# A nanobody against a bacterial response regulatory domain

The nanobody covered a surface where a helix, its neighboring loops and the start of a strand meet on a bacterial response regulatory domain-containing protein. All structures and binding effects here were computational estimates, untested by experiment.

Target sequence: MYRILIVDDNFENRQLLAEILREIAECDFAANGLEAVNAYNLSIKKNPYNLILLDIEMPGINGLEILKKIRESEKTAGIRLGEGVPIIIVTAYEKRFLEAFNYGCDDYVLKPIDPDILVKKIEQKMRI

Starting nanobody: QVQLQESGGGLVQAGGSLRLSCAASGISIEDLLLAWYRQTPGKQRERIAIINRYGKAKYVDSVKGRFTISRDDAKNTMYLQMNSLIPEDTAVYYCNLINIVNGIETEFWGRGTQVTVSS

In silico complex, binder last:
Amino acid sequence: MYRILIVDDNFENRQLLAEILREIAECDFAANGLEAVNAYNLSIKKNPYNLILLDIEMPGINGLEILKKIRESEKTAGIRLGEGVPIIIVTAYEKRFLEAFNYGCDDYVLKPIDPDILVKKIEQKMRI
Amino acid sequence: QVQLQESGGGLVQAGGSLRLSCAASGISIEDLLLAWYRQTPGKQRERIAIINRYGKAKYVDSVKGRFTISRDDAKNTMYLQMNSLIPEDTAVYYCNLINIVNGIETEFWGRGTQVTVSS
Repeated sequence: MYRILIVDDNFENRQLLAEILREIAECDFAANGLEAVNAYNLSIKKNPYNLILLDIEMPGINGLEILKKIRESEKTAGIRLGEGVPIIIVTAYEKRFLEAFNYGCDDYVLKPIDPDILVKKIEQKMRI
Repeated sequence: QVQLQESGGGLVQAGGSLRLSCAASGISIEDLLLAWYRQTPGKQRERIAIINRYGKAKYVDSVKGRFTISRDDAKNTMYLQMNSLIPEDTAVYYCNLINIVNGIETEFWGRGTQVTVSS
């Protein structure tokens, strides 16, 4: 079982993603950037996340800033660039991936979520 | 004025290799997202490789394992190493710089270089 952090401010979205992934992952949730960074920092001390799913399009929340903060936390913890936790963004627009990729995400999934595509992309990052 | 100049294209036998270069002037490539595209007649331009500001690259499946994108920010140049070429790789290859400032994208394109792979 993988450990996955789901970052999305919408409860129904988080539940949908957890249901899709229930056979392959134990999911933790964060509804905002503070929660996401705190959860990530706690995880690296004991039981690291294998992957983060980050909804880039949370109303009122800058998802790119969450991505940057996670990568900054990795740098502070001595994790080398490119060796950090895999981050897949969830977005309605492919164009949003390009900016996020330039700031350190690893892949994307388009809304509406196709369960088979999501699972396949997660497994690619886990090398299964 | 921003200019991108591709070089290194040409005619090559199947199984061969080419290295494309894209030299930029009028803009630093540091911190930019860089890409290679290709286009065959009658089809839309296809992004085949991208590389981010940290040097992490992604490829479409058709070139993965055969092509390598790289960047040399000190020389303001990016490259595409193309190995194990097949006739289906025949296309005009374009370099692309993506400058993203506060969510606003500006793209810069090269003029393209022809790659022809003969069987």

Residues are numbered sequentially along each chain, not by an antibody scheme. Each design mutated the best nanobody so far, called the working design, and was compared with it.

1. Gly55His added a side chain in CDR2, where glycine had made no steady contact. Predicted affinity was higher, and this became the working design. His55 packed on target Leu81, while binder Tyr54 moved from that leucine to target Arg71 and formed a backbone hydrogen bond with target Gly82. The gain probably came from both the new packing and this rearrangement.

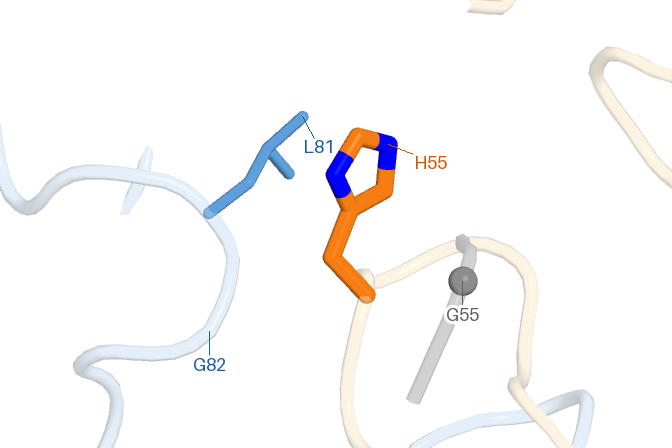
Gly55His near target Leu81 and Gly82, with the old side chain gray, the new one orange and target residues blue. In every panel, a dashed line is a polar contact in that particular model; a bond that most other predictions lack is treated as absent in the text.

2. Asp31Arg, Tyr54Phe and Asn102Tyr came together. The backbones of binder Asp31 and Asn102 had hydrogen-bonded to target Asn102 and Glu99, respectively, and Tyr54 had packed on target Arg71, Tyr103 and Gly104. The combination was expected to hurt badly and was dropped. Both backbone bonds survived, but Phe54 lost target Arg71 and Gly82. No single mutation could be blamed.

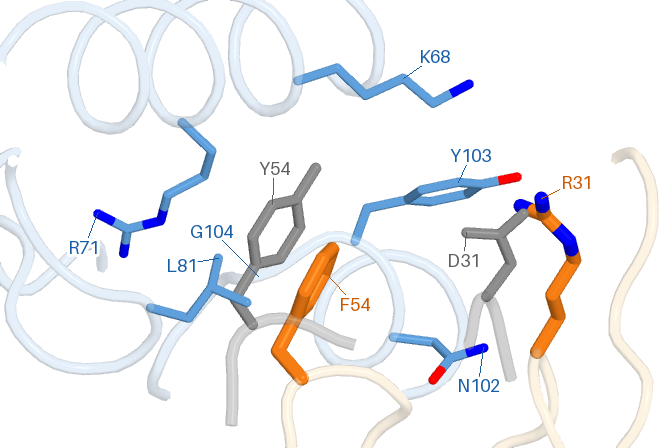
Tyr54Phe and Asp31Arg with target Arg71, Leu81, Asn102 and Tyr103.

3. Tyr54Lys alone replaced the ring lying against target Arg71, Tyr103 and Gly104. Predicted affinity was far lower. Lys54 reached only target Leu81, a contact that binder His55 lost. A flexible, positive chain was probably a poor substitute for a flat ring beside an arginine.

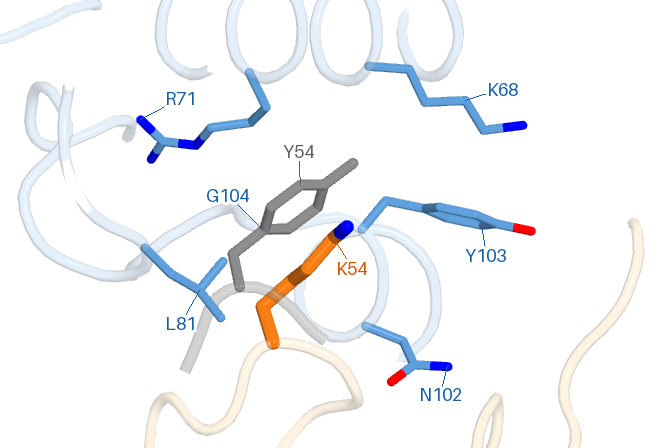
Tyr54Lys among target Arg71, Leu81, Tyr103 and Gly104.

4. Asn52Ile, Lys58Val and Gly103Ser altered three contact points. Asn52 had hydrogen-bonded to the backbone of target Phe101, Lys58 had packed on target Phe97 and Phe101 and formed a salt bridge with Asp107, and Gly103 had bonded to target Glu99. The set was expected to reduce affinity sharply, and no reliable pose emerged. Removing two polar CDR2 side chains was a plausible cause.

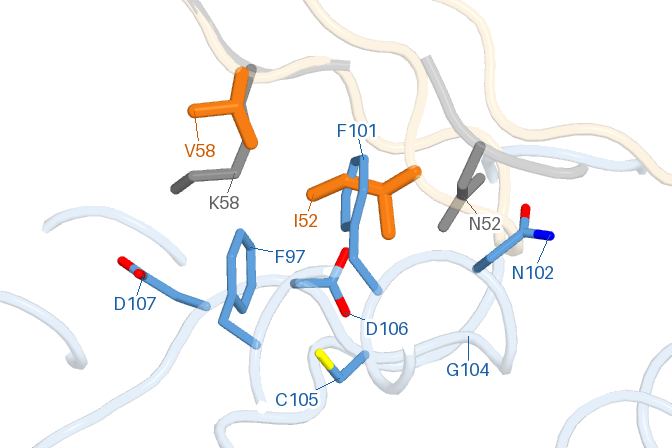
Asn52Ile and Lys58Val, overlaid on the earlier pose, near target Phe97, Phe101 and Asp107.

5. Arg53Val was paired with Gly103His in CDR3. Arg53 had packed on target Asn102, and Gly103 had offered target Glu99 only a backbone hydrogen bond. The pair was expected to help and was carried forward. His103 both packed on and hydrogen-bonded to Glu99, while Val53 merely grazed target Leu81. Binder Asn52 also gained a bond to the backbone of target Cys105. Histidine plausibly suited the acidic partner, though its effect was not isolated.

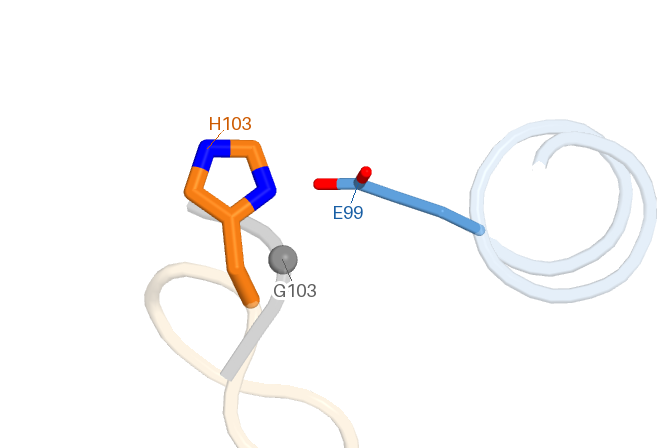
Gly103His beside target Glu99.

6. Tyr54Gly removed the ring on target Arg71, Tyr103 and Gly104, while Lys56Arg replaced a lysine that had bonded to target Gly84 and formed a salt bridge with Asp106. Predicted affinity was lower, so neither was kept. Arg56 preserved both interactions, but Gly54 retained only the backbone bond to target Gly82. The missing ring seemed the likelier cost.

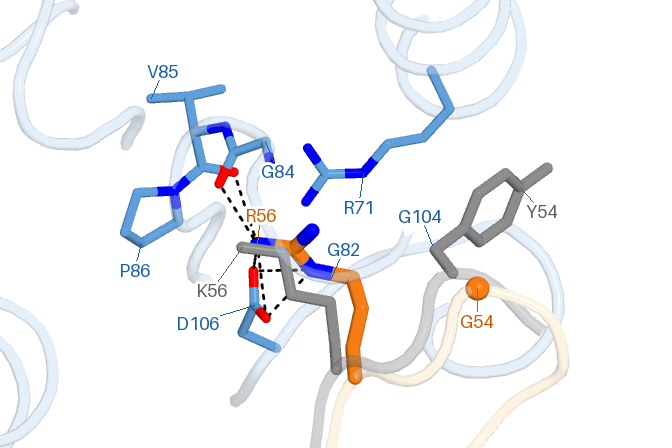
Lys56Arg and Tyr54Gly with target Arg71, Gly82, Gly84 and Asp106.

7. Lys56Arg returned with Leu33Val and Val53Lys. Leu33, in CDR1, had packed on target Leu98, Phe101 and Asn102, Val53 had brushed target Leu81, and Lys56 had engaged target Gly84 and Asp106. These mutations were expected to enhance affinity, and all three entered the working design. Val33 gave up Leu98, and Lys53 stayed peripheral. Arg56 kept the salt bridge and bonded to the backbones of both Gly82 and Gly84. Arginine's additional hydrogen-bond donors may have suited that target loop, but the three shared the credit.

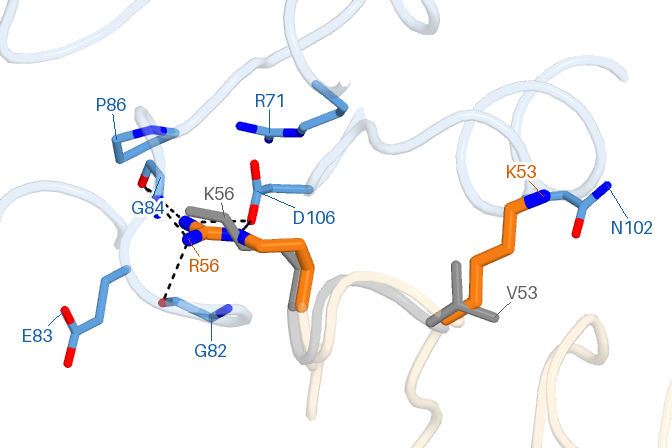
Lys56Arg and Val53Lys near target Gly82, Gly84, Asn102 and Asp106.

8. Ile51Phe, Asn52Lys and Tyr54Ser reworked CDR2. Ile51 had scarcely touched target Phe101, Asn52 had bonded to the backbones of target Phe101 and Cys105, and Tyr54 had occupied its usual patch. Predicted affinity fell steeply. Lys52 bonded to target Asn102 instead, and Ser54 lost the ring's packing partners. New contacts elsewhere apparently could not compensate.

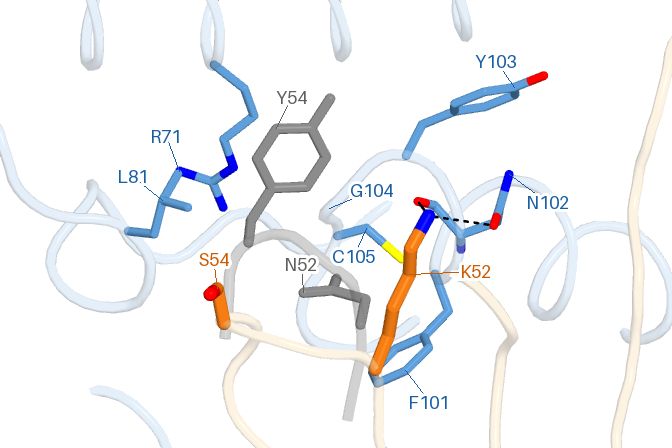
Tyr54Ser and Asn52Lys with target Arg71, Phe101, Asn102, Tyr103 and Cys105.

9. His55Tyr and Arg56Ala replaced the residue on target Leu81 and the one linking target Gly82, Gly84 and Asp106. The pair was expected to hurt and was set aside. Tyr55 made only glancing contacts, and Ala56 touched Asp106 without the salt bridge or loop hydrogen bonds. Either loss could have mattered.

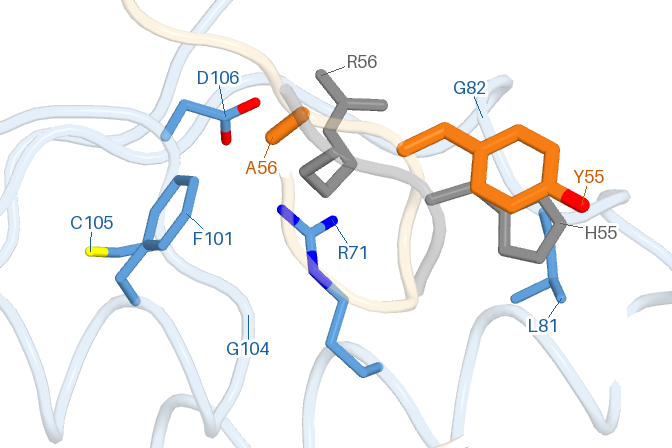
Arg56Ala and His55Tyr near target Leu81, Gly82 and Asp106.

10. Ile50Val shortened a side chain on target Phe101, and Tyr54Phe removed the hydroxyl from the ring on target Arg71, Tyr103 and Gly104. Predicted affinity was about the same, and the working design stood. Both replacements kept their contacts. The hydroxyl therefore looked dispensable, suggesting that design 2 had suffered from its other mutations or its different background.

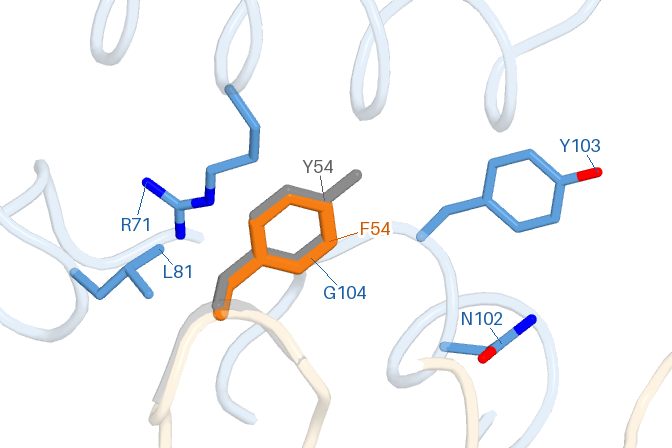
Tyr54Phe against target Arg71, Tyr103 and Gly104.

11. Val33Gln put a longer, polar side chain where valine had packed on target Phe101 and Asn102. It was expected to reduce affinity. Gln33 added hydrogen bonds to the backbones of target Leu98 and Asn102, but binder Ile98 lost its packing on Leu98. The new bonds may not have repaid the cost of burying an amide and disturbing a hydrophobic contact.

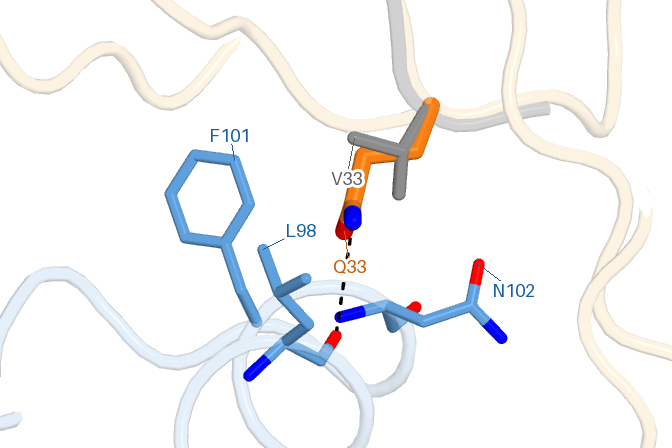
Val33Gln beside target Leu98, Phe101 and Asn102.

12. Ile100Leu reshaped a CDR3 side chain resting on target Leu98, Glu99 and Asn102. Predicted affinity was essentially unchanged, and isoleucine stayed. Leu100 held Leu98 and Asn102, although both it and binder His103 stopped packing on Glu99. That packing apparently contributed little.

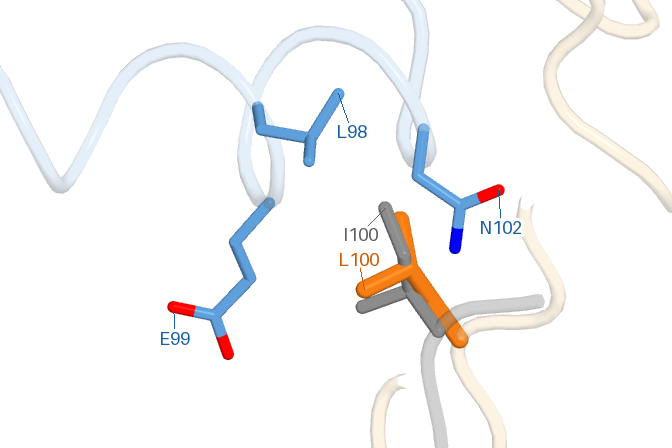
Ile100Leu with target Leu98, Glu99 and Asn102.

13. Arg56Tyr alone exchanged the arginine bonded to target Gly82, Gly84 and Asp106 for an aromatic residue. This was expected to hurt severely. Tyr56 hydrogen-bonded to Asp106, but the salt bridge and loop bonds vanished. The pose shifted, and binder Tyr54 lost target Arg71 and Gly82. Arg56 had probably helped hold CDR2 in place, despite lying near the like-charged Arg71.

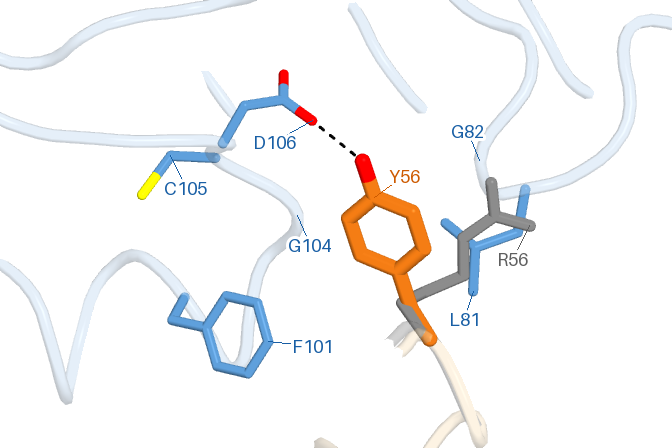
Arg56Tyr near target Leu81, Gly82, Phe101 and Asp106, with the old binder overlaid on the new pose.

14. Tyr54Trp enlarged the ring on target Arg71, Tyr103 and Gly104, while Ile98Val trimmed a side chain on target Leu98. No clear change in affinity was predicted, and neither was adopted. Trp54 kept tyrosine's contacts and added target Asn102, whereas Val98 only just reached Leu98. The site seemed to accept a larger ring, though opposing effects could have canceled.

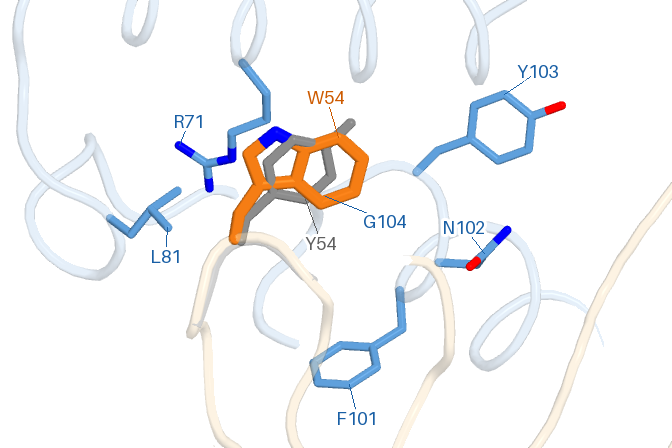
Tyr54Trp among target Arg71, Asn102, Tyr103 and Gly104.

15. Tyr54Phe, His55Ser and Arg56Glu changed three neighbors whose target partners had included Arg71, Leu81 and Asp106, respectively. Predicted affinity was much lower. The pose shifted, leaving Phe54 on Leu81 alone, Ser55 without a steady contact and Glu56 with only a bond to target Gly82. Reversing the charge beside Asp106 was the leading suspect.

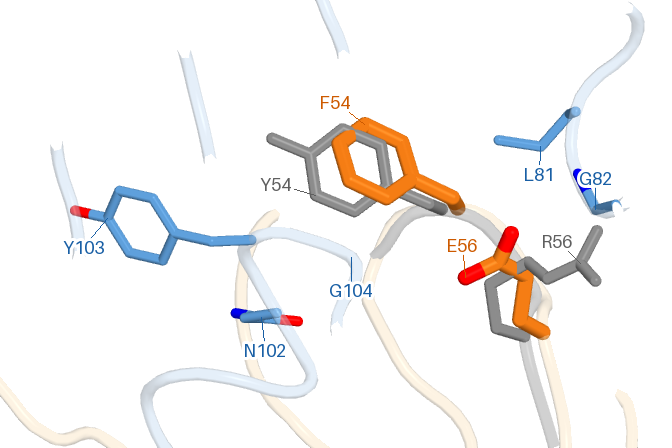
Arg56Glu and Tyr54Phe near target Leu81, Gly82 and Tyr103, with the old binder overlaid on the new pose.

16. Ile50Val accompanied Asn52Asp. Both original residues had packed on target Phe101, and Asn52 had also bonded to its backbone and that of target Cys105. The pair was expected to reduce affinity greatly, and modeling found no dependable pose. Since Val50 had been tolerated in design 10, aspartate was the likely cause. It lacks asparagine's side-chain hydrogen-bond donor and would bring a negative charge near target Asp106.

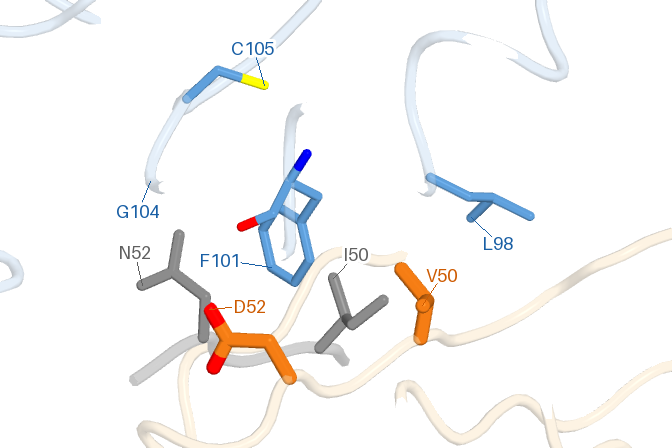
Asn52Asp and Ile50Val with target Leu98, Phe101, Gly104 and Cys105.

Design 7 was the best overall, with a confidently modeled interface and a predicted affinity far above the starting nanobody's. Relative to the start, it carried Leu33Val, Arg53Lys, Gly55His, Lys56Arg and Gly103His.

Final nanobody: QVQLQESGGGLVQAGGSLRLSCAASGISIEDLVLAWYRQTPGKQRERIAIINKYHRAKYVDSVKGRFTISRDDAKNTMYLQMNSLIPEDTAVYYCNLINIVNHIETEFWGRGTQVTVSS

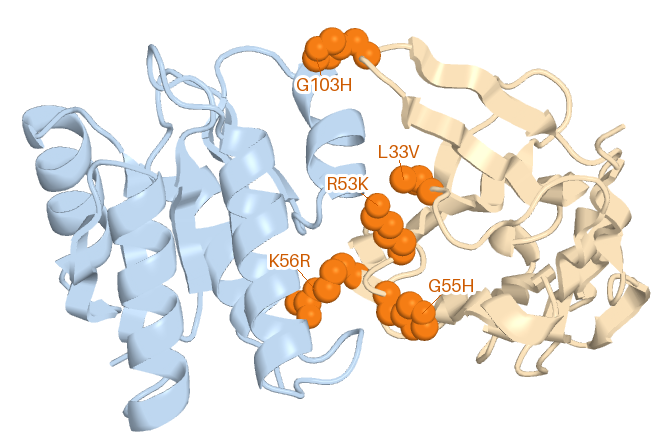
The final complex, with the target pale blue, the binder pale orange and side chains that differ from the start shown as orange spheres.

The predictions favored an interface carried mainly by CDR2. They preferred asparagine at binder position 52 to bond with the target backbone at Phe101 and Cys105, an aromatic ring at 54 against target Arg71, Tyr103 and Gly104, and histidine at 55 on target Leu81. A long, positive side chain suited position 56, reaching target Asp106 and the glycine-rich loop. Binder Lys58 paired with target Asp107, although it was never tested alone.

Around that core, the models favored aliphatic side chains at binder positions 33, 50, 98 and 100 over target Leu98 and Phe101, and histidine at 103 facing target Glu99. Conservative swaps at 50, 98 and 100 made little predicted difference. The changes to avoid, by these predictions, were replacing Asn52, removing the ring at 54, losing the positive charge at 56 and putting glutamine at 33.